# Shaping a minibinder against a Synergistaceae ATPase

The target is an ATPase from a Synergistaceae bacterium, possibly just one domain of the protein. Its binding site is mostly helical, with hydrophobic side chains lying among arginines and glutamates.

Target sequence: MPENRAEMSPERVGENDREALEAFKRAIRQEYERKLEDLRETYEQEFSALVAARRMEVERKVLEILQKQRDEFNATLALDAQNAQREFRARIFDAIEEILARVEAEVAHRLESLRKKPELYGPVLNALVQEALDVLAAPGAVVRVKTGEGDLVAKDPRIVRIEETPELGWGGAVLIEAEKGTPLVDNSLQTRWERYRPILVERLSGRLAFLVDHVQQPLSELRVS

The starting minibinder has 93 residues in three helices: MVEELRESFKKTVKDIRKLVGGEEADKILEELKKEFDEVYEEFKEVEDSGGSGTPASRIRMIILGLKLLELFIVVLIIYLVLQVIKYLLFKPR

Here is the predicted structure of the unmutated complex.
């Protein structure tokens, strides 16, 4: 609103100076108002930046907590799976031992029945003796057999004498060097069983392996990523 | 798991038949297979009728699964005894 007071003649010569002063005042006021608007805009930008930074920090902290919770949960699942797997493997080995004990007992009974039939056992015993004589590859063997089985052993030039012992409970034969009495070739049926037993353990473990896989698979599927 | 147990049972019976021929062995093996198959079909019937959703059905399935396992262990022992006897007496050359 331009309500200026320039009515005197001396001041009419200065009227341009007065108008210049009022224009200068308006310019200062407009510059001040522009600075206030700039400050207001800067303040709003700073407030928005502060809100965004605070939200980003809260979100980062929440993600860290969630990540830590997931890591702890996955570690617990992995430990529980390992413990369950270890216990199950222990039970599998116990079952394998129990099965082998039943197999051993049944084999022992069937071999006892076979040995009571000299017409069936004699050929078996002689095959075991011949096999052992071939391995020994030396003259002058003492053939040791179970008590009562000595007469089943066929004559052979490589045999110096036949001895009987109760200690060959499963049967078969052991060849001994006469001087020292140290076994040179042990072809007793008990020893053959002991040699075969690790092979059976491997076969049993293979046939029972699906039980272990059954436990492992469900536990692995519970994992959270 | 029950499917894997059935396959292992079938394989073990086949392996026994390779070791032992004859009518008496075949009859015994067929009776064991029939018993296994009957228990397996009952297990599947319980599973299909709602499965382990009720405590009674869950217990029934456990009992049937144990019977299947017992039949498998029986044929496994028979197989192993035959394998051991073959190895001890008729060592392959």
């Amino acid at each position: 609103m331009p309500e200026n007071r320039a009515e005197m003649s001396p001041e009419r010569v200065g009227e341009n100076d007065r108008e210049a002063l009022e224009a200068f005042k308006r310019a200062i006021r407009q510059e001040y108002e522009r600075k206030l608007e700039d400050l207001r805009e800067t303040y709003e930008q700073e407030f928005s930046a502060l809100v965004a930074a605070r939200r980003m920090e809260v979100e980062r902290k929440v993600l860290e907590i969630l990540q830590k919770q997931r890591d702890e949960f996955n570690a617990t699942l992995a430990l529980d799976a390992q413990n369950a797997q270890r216990e199950f493997r222990a039970r599998i080995f116990d079952a394998i031992e129990e099965i082998l004990a039943r197999v051993e007992a049944e084999v022992a009974h069937r071999l006892e029945s076979l040995r009571k039939k000299p017409e069936l056992y004699g050929p078996v015993l002689n095959a075991l003796v011949q096999e052992a004589l071939d391995v020994l590859a030396a003259p002058g063997a003492v053939v040791r057999v179970k008590t009562g089985e000595g007469d089943l052993v066929a004559k052979d030039p490589r045999i110096v004498r036949i001895e009987e012992t109760p200690e060959l409970g499963w049967g078969g034969a052991v060849l001994i060097e006469a001087e020292k009495g140290t076994p040179l070739v042990d072809n007793s049926l008990q020893t053959r069983w002991e040699r075969y037993r690790p092979i059976l353990v491997e076969r049993l473990s293979g046939r029972l392996a699906f039980l272990v896989d059954h436990v492992q698979q469900p536990l692995s599927e519970l994992r959270v990523s | 798991m029950v499917e894997e147990l059935r396959e292992s049972f079938k394989k073990t019976v086949k392996d026994i038949r390779k070791l032992v021929g004859g009518e008496e062995a075949d009859k015994i093996l067929e009776e064991l297979k029939k018993e296994f198959d009957e228990v397996y079909e009952e297990f599947k019937e319980v599973e299909d009728s709602g499965g382990s959703g009720t405590p009674a059905s869950r217990i029934r399935m456990i009992i049937l699964g144990l019977k299947l396992l017992e039949l498998f262990i029986v044929v496994l022992i028979i197989y192993l005894v035959l394998q051991v006897i073959k190895y001890l007496l008729f060592k392959p050359r």

The binder's first helix lies against the target's Arg207 and Phe210, while its third runs from Phe210 past Val103 and Trp193 to Arg192. All structures and binding outcomes here come from computation, with no experimental data behind them. Each mutant is built on the best design so far, and every mutation is in the binder.

## The surface around target Arg207 and Leu211

The first mutant is p.Leu69Phe/p.Arg93Ser, changing a third-helix leucine and the terminal arginine, neither in steady contact with the target. It is predicted to engage the target about as tightly as the starting design, which is retained. Phe69 reaches the target's Leu211 and Ser93 finds no partner, so the added hydrophobic contact apparently counts for little.

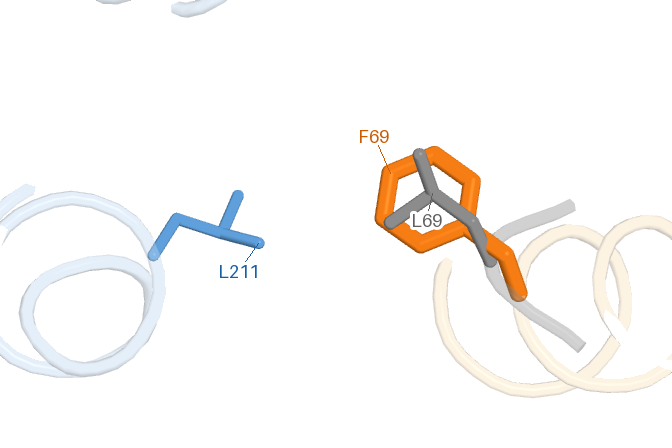
The p.Leu69Phe mutation beside target Leu211, with the old side chain in gray, the new one in orange and target residues in blue. These views use one predicted model apiece and draw its polar contacts as dashes; the discussion ignores those that don't recur across predictions.

Next comes p.Tyr79Trp, in the third helix, where the tyrosine only grazes the target's Arg203 and Arg207. Carrying it, the binder is predicted to be stronger, and it becomes the best design so far. Trp79 packs against Arg207, as the binder's Phe72 now does too. The broader indole probably offers a better face for the arginine's aliphatic stem and charged head.

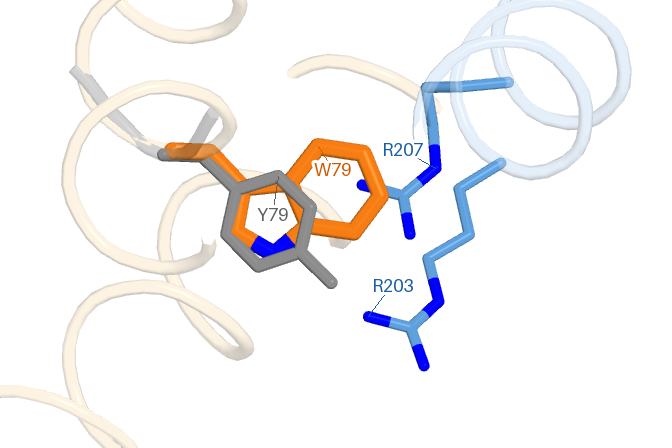
The p.Tyr79Trp mutation with target Arg203 and Arg207, the old binder superposed on the new pose.

In p.Met1Phe/p.Glu47Ala/p.Glu70Gly, the original Met1 rests on the target's Leu211 and His214, Glu47 has no steady partner, and Glu70 sits against the like-charged target Glu59. The computed verdict is neutral, and the mutations are left behind. Phe1 adds contact with target Phe210, while Ala47 and Gly70 make none. Any relief of charge repulsion could be offset by putting a flexible glycine into a helix.

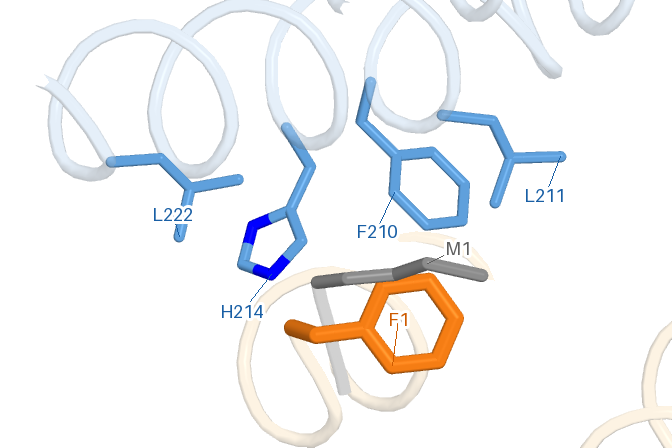
The p.Met1Phe mutation near target Phe210, Leu211, His214 and Leu222.

The mutation p.Met61Phe replaces a third-helix residue with no lasting target contact. The modelled interface becomes neither stronger nor weaker, so Met61 stays. The phenylalanine finds no partner either, which probably explains the result, although the binder's Met1 gains contact with target Phe210 and its Trp79 with target Arg203.

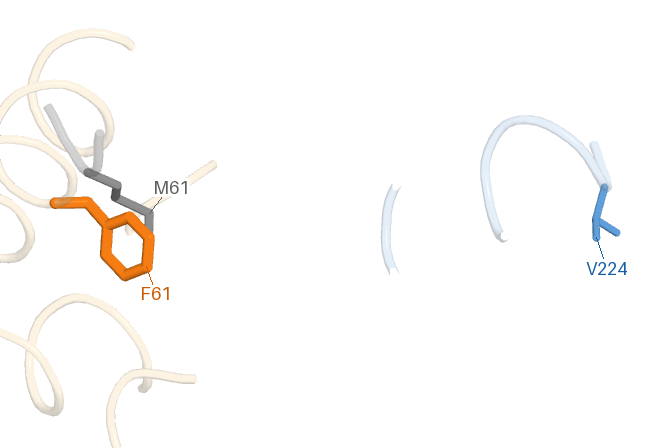
The p.Met61Phe mutation shown with target Val224.

## The hydrophobic patches along the third helix

The mutant p.Gly21His/p.Val84Tyr/p.Pro92Lys changes two loop residues and one helical one. Gly21 and Pro92 brush the target's Glu44 and Glu131 respectively, while Val84 nestles among its Val107, Trp193, Tyr196 and Leu200. This binder is predicted to engage far less tightly than the best design so far and is dropped. His21 and Lys92 make no steady contact. Tyr84 keeps the valine's partners, reaches target Trp170 and hydrogen bonds to the Trp193 backbone, but the pose shifts and binder Leu89 loses target Leu111 and Leu114. The ring may be too bulky here, though the loop mutations could share the blame.

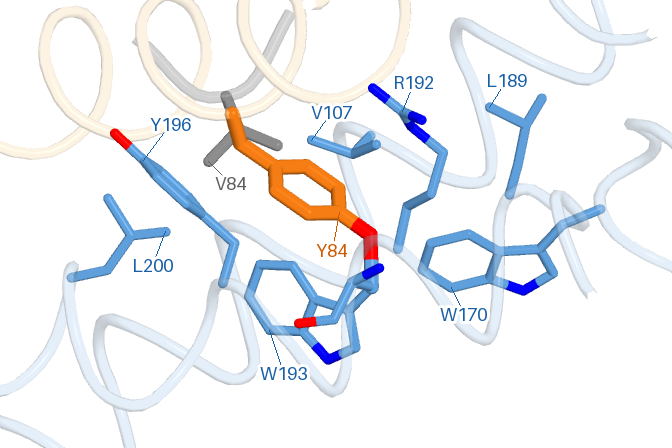
The p.Val84Tyr mutation among target Val107, Trp170, Leu189, Arg192, Trp193, Tyr196 and Leu200.

Further up the helix, p.Phe72Lys replaces a ring that lies against the target's Arg207, Leu208 and Phe210. Carrying it, the binder is expected to be much weaker, and Phe72 is kept. The complex no longer settles into a reliable pose, so there are no new contacts to read. Presumably a positive charge is poorly suited to a hydrophobic patch bordered by an arginine.

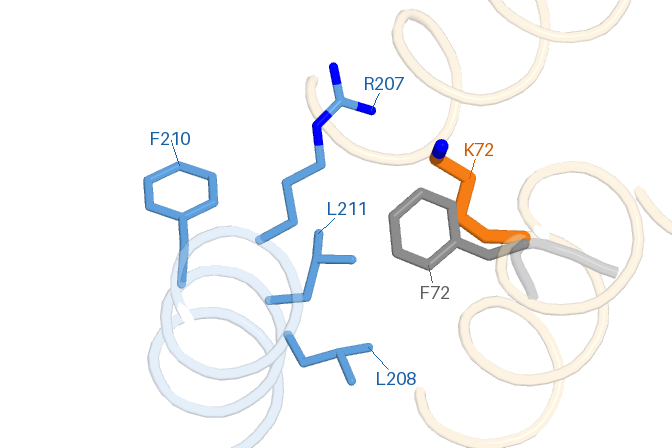
The p.Phe72Lys mutation with target Arg207, Leu208, Phe210 and Leu211.

The pair p.Leu69Met/p.Leu80Ala alters the unengaged Leu69 and trims Leu80, which touches the target's Val103, Leu200 and Leu204. The predicted verdict is neutral, and neither mutation is adopted. In a shifted pose, Met69 reaches target Leu211, and Ala80 keeps Val103 and Leu200 but loses Leu204. Binder Trp79 gains target Arg203, while binder Lys11 and Val84 each give up some packing, so gains and losses may balance.

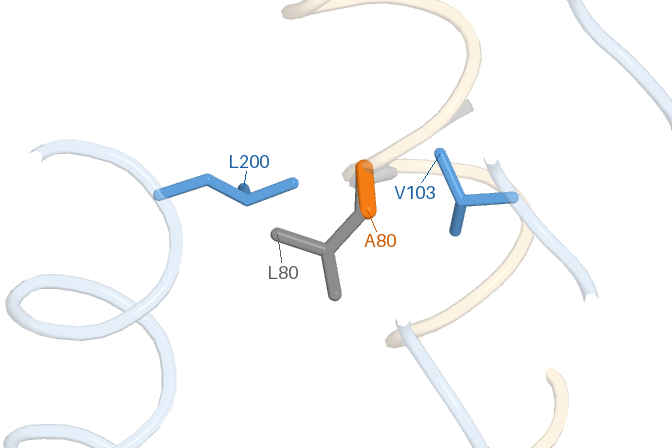
The p.Leu80Ala mutation with target Val103 and Leu200, the old binder superposed on the new pose.

## Where the first helix meets the target

In p.Glu4Asp/p.Thr12Ala, both original residues make hydrogen bonds: Glu4 to the target's His214, while also lying on Phe210, and Thr12 to its Arg207. The interface is predicted to become much weaker, and the pair is discarded. Both bonds vanish, Asp4 only skims Phe210, and binder Leu5 slips from Phe210 to target Leu211. The shorter side chains probably loosen the first helix, though their effects cannot be separated.

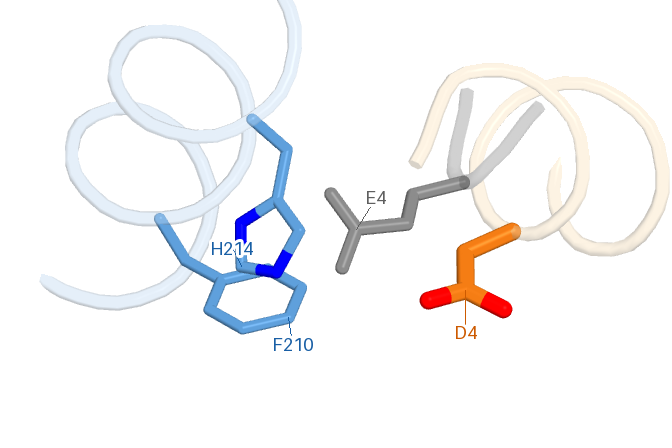
The p.Glu4Asp mutation beside target Phe210 and His214.

The mutant p.Lys11Glu/p.Trp79Tyr changes two residues that pack against the target's Arg207, the lysine despite its like charge. It is predicted to engage far less tightly than the best design so far and is set aside. Glu11 touches Arg207 without forming a salt bridge, and Tyr79 again only grazes Arg203 and Arg207. Losing the indole likely explains part of the drop, and reversing the charge at position 11 brings no rescue.

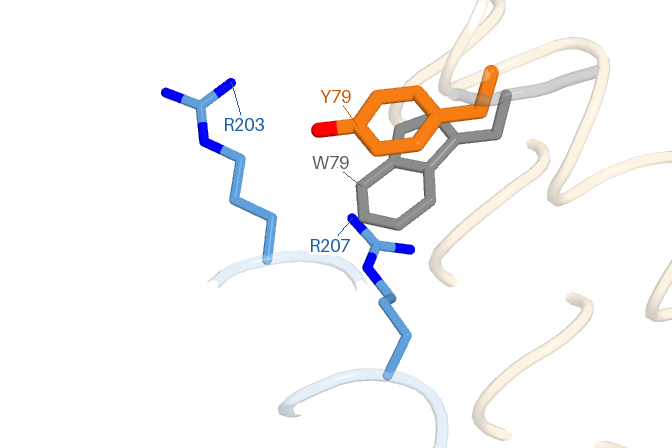
The p.Trp79Tyr mutation with target Arg203 and Arg207.

## The middle of the third helix and its neighbors

With p.Leu76Val/p.Leu82Tyr, two well-packed leucines change. Leu76 lies on the target's Leu204, Arg207 and Leu208, and Leu82 on its Tyr43 and Phe47, with a backbone hydrogen bond to Tyr43. The binder is predicted to be stronger, and both mutations join Trp79 in the best design so far. Yet Val76 only brushes Leu204 and Arg207, and Tyr82 hardly reaches target Arg110, so their own contacts do not explain the gain. The pose shifts and Trp79 picks up target Arg203, which may reflect better seating of the helix.

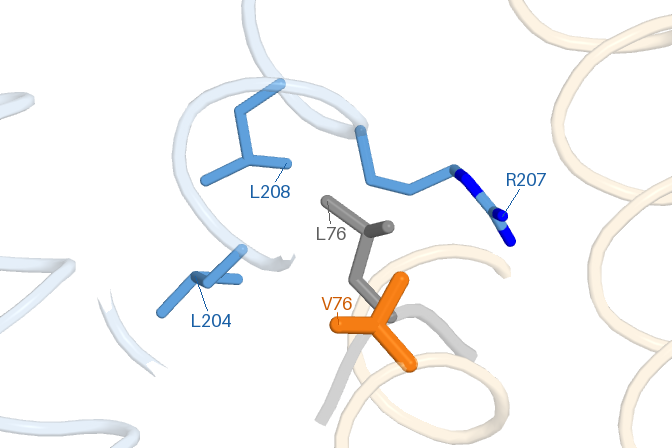
The p.Leu76Val mutation with target Leu204, Arg207 and Leu208.

Next is p.Glu70Ala/p.Val81Thr/p.Pro92Asp. In the current pose Glu70 has no steady partner, Val81 touches the target's Val103, Glu106 and Arg110, and Pro92 skims its Leu128, Glu131 and Arg192. The computed verdict is neutral, so none is kept. Ala70 grazes target Val58, the more polar Thr81 retains only Glu106, and Asp92 makes no lasting contact. As the pose moves, binder Leu69 packs against target Leu211 and binder Tyr82 against Arg110, perhaps compensating.

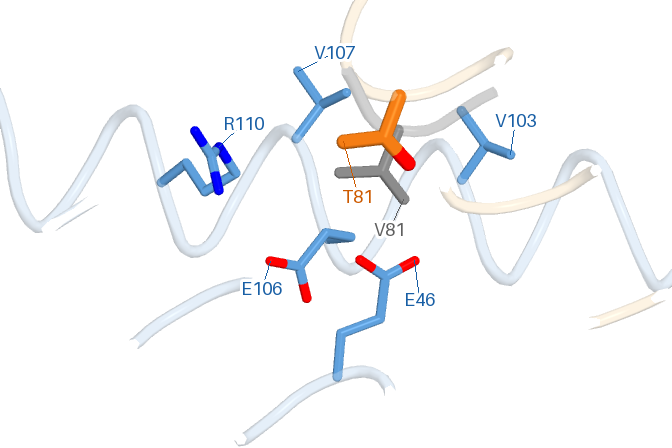
The p.Val81Thr mutation among target Glu46, Val103, Glu106, Val107 and Arg110.

The pair p.Arg58Tyr/p.Ile73Met replaces an arginine with no steady contact and an isoleucine resting on the target's Ile99. The modelled interface is neither stronger nor weaker, and the best design so far stands. In an altered pose, Tyr58 meets target Ala81 and Leu222, and Met73 adds target Arg91 and Ala95. Binder Trp79 loses target Arg203, however, so the wider footprint may simply trade one contact for another.

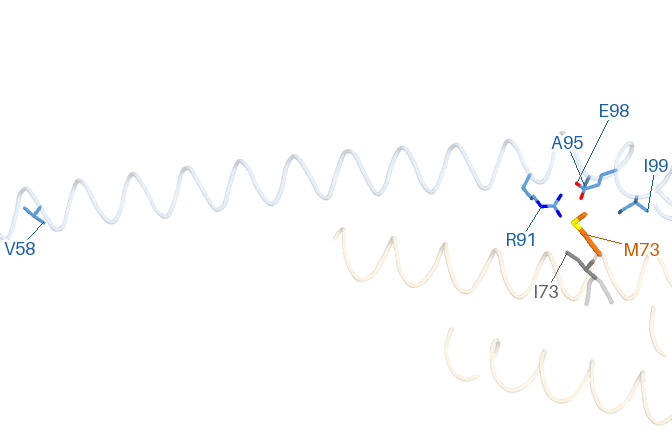
The p.Ile73Met mutation with target Val58, Arg91, Ala95, Glu98 and Ile99.

## The edges around target Leu66 and Phe210

In p.Lys11Gln/p.Leu66Val, the original lysine lies against the target's Arg207, and the binder's Leu66 touches the target's own Leu66. The mutant is predicted to engage about as tightly as the best design so far and is not carried forward. The pose shifts, Gln11 only brushes Arg207, Val66 loses contact, and binder Lys91 meets target Glu131. Reduced repulsion may be offset by reduced packing.

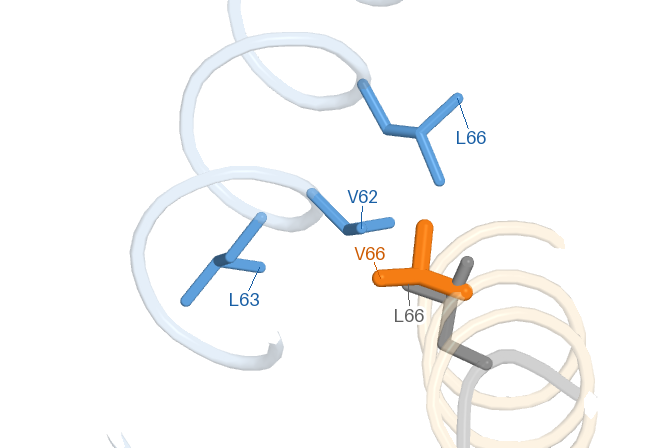
The p.Leu66Val mutation near target Val62, Leu63 and Leu66.

The mutant p.Glu4Gln/p.Lys11Gln/p.Leu69Ile alters Glu4, which contacts the target's Phe210 and His214, Lys11 beside its Arg207, and Leu69, which grazes its Leu211. Predicted binding is essentially no different, and these mutations also lapse. With the pose shifted, Gln11 skims Arg207 and Ile69 skims target Leu21 and Phe24. Gln4 loses the His214 hydrogen bond but stays on Phe210. That bond therefore looks dispensable, and the earlier p.Glu4Asp/p.Thr12Ala result more likely reflects lost reach at position 4, the loss of Thr12, or both.

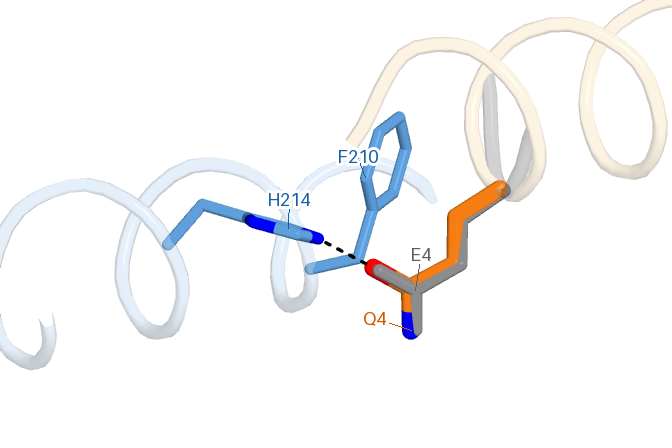
The p.Glu4Gln mutation with target Phe210 and His214, the old binder superposed on the new pose.

The mutation p.Phe72Tyr adds a hydroxyl to the ring lying on the target's Arg207, Leu208 and Phe210. The predicted verdict is neutral, and phenylalanine stays. In a shifted pose, Tyr72 hydrogen bonds to the Arg207 backbone and keeps its packing on Arg207 and Phe210, but loses Leu208. Set beside the lysine result, this suggests that the ring matters and the hydroxyl is optional.

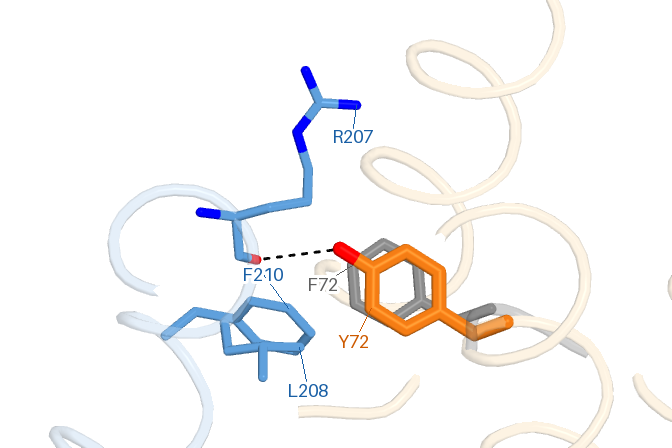
The p.Phe72Tyr mutation with target Arg207, Leu208 and Phe210.

## The surfaces at target Phe210, Arg203 and Trp193

In p.Ser8Ala/p.Gln83Leu/p.Val84Ala, the original Ser8 touches the target's Phe210, Gln83 hydrogen bonds to its Arg203, and Val84 sits among its Val107, Trp193, Tyr196 and Leu200. The interface is predicted to become stronger, and all three mutations are kept. Ala8 stays on Phe210, Leu83 trades the hydrogen bond for packing against Leu200 and Arg203, and Ala84 retains only Trp193. The pose shifts, and a smaller residue at 84 may let the helix settle while leucine covers the neighboring hydrophobic surface. No single mutation can be credited.

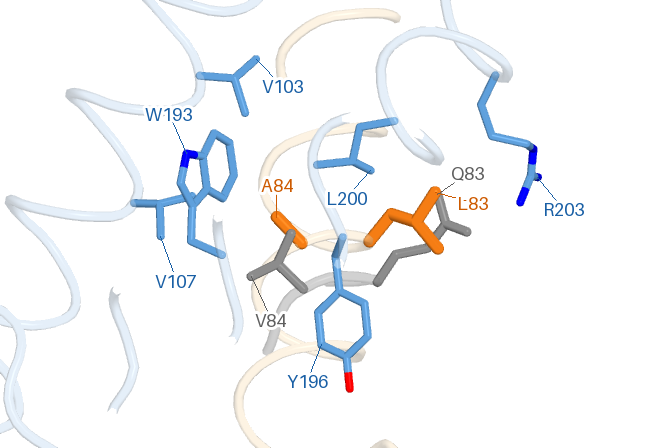
The p.Val84Ala and p.Gln83Leu mutations among target Val103, Val107, Trp193, Tyr196, Leu200 and Arg203.

## What the target asks of a binder

The best design overall carries p.Ser8Ala/p.Leu76Val/p.Tyr79Trp/p.Leu82Tyr/p.Gln83Leu/p.Val84Ala. Its interface is confidently modelled, and it is predicted to bind far better than the starting design.

Final sequence: MVEELREAFKKTVKDIRKLVGGEEADKILEELKKEFDEVYEEFKEVEDSGGSGTPASRIRMIILGLKLLELFIVVVIIWLVYLAIKYLLFKPR

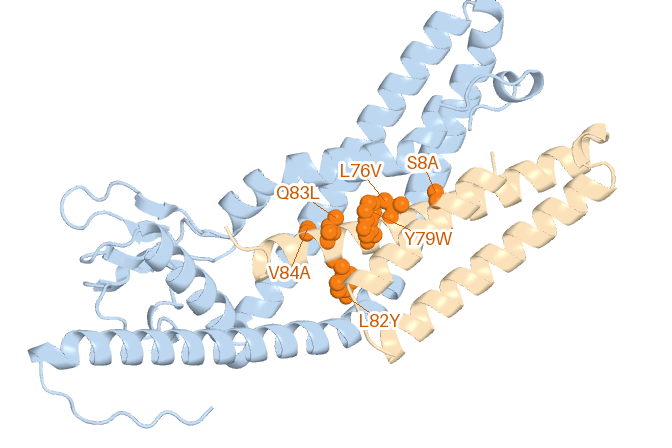
The whole final complex, with the target in pale blue, the binder in pale orange and the side chains that differ from the start as orange spheres.

The predictions favor a binder that surrounds the target's Arg207 and Phe210. The clearest evidence is for an aromatic ring at binder position 72, either phenylalanine or tyrosine, and for tryptophan at 79. From the first helix, the modelled interface uses Thr12 and Asp15 as polar partners for Arg207, and glutamate at 4 to reach Phe210, where glutamine also appears to serve.

Along the third helix, the predictions favor valine at 76 with tyrosine at 82, and leucine at 83 with alanine at 84 and at first-helix position 8, each supported only as a group. In the final model, Tyr82 packs against target Phe47 and hydrogen bonds to target Arg110 and the Tyr43 backbone. The binder's Tyr87 and Leu88 hold the target's Arg192 through backbone hydrogen bonds, although neither was varied.

The predictions argue against lysine at 72 and, less directly, against a bulky ring at 84, shortening positions 4 and 12 together, or pairing glutamate at 11 with tyrosine at 79. Mutants with extra contacts from positions 1, 58, 69 and 73 bring no computed gain, so how the helices sit appears to matter more than how much surface they touch.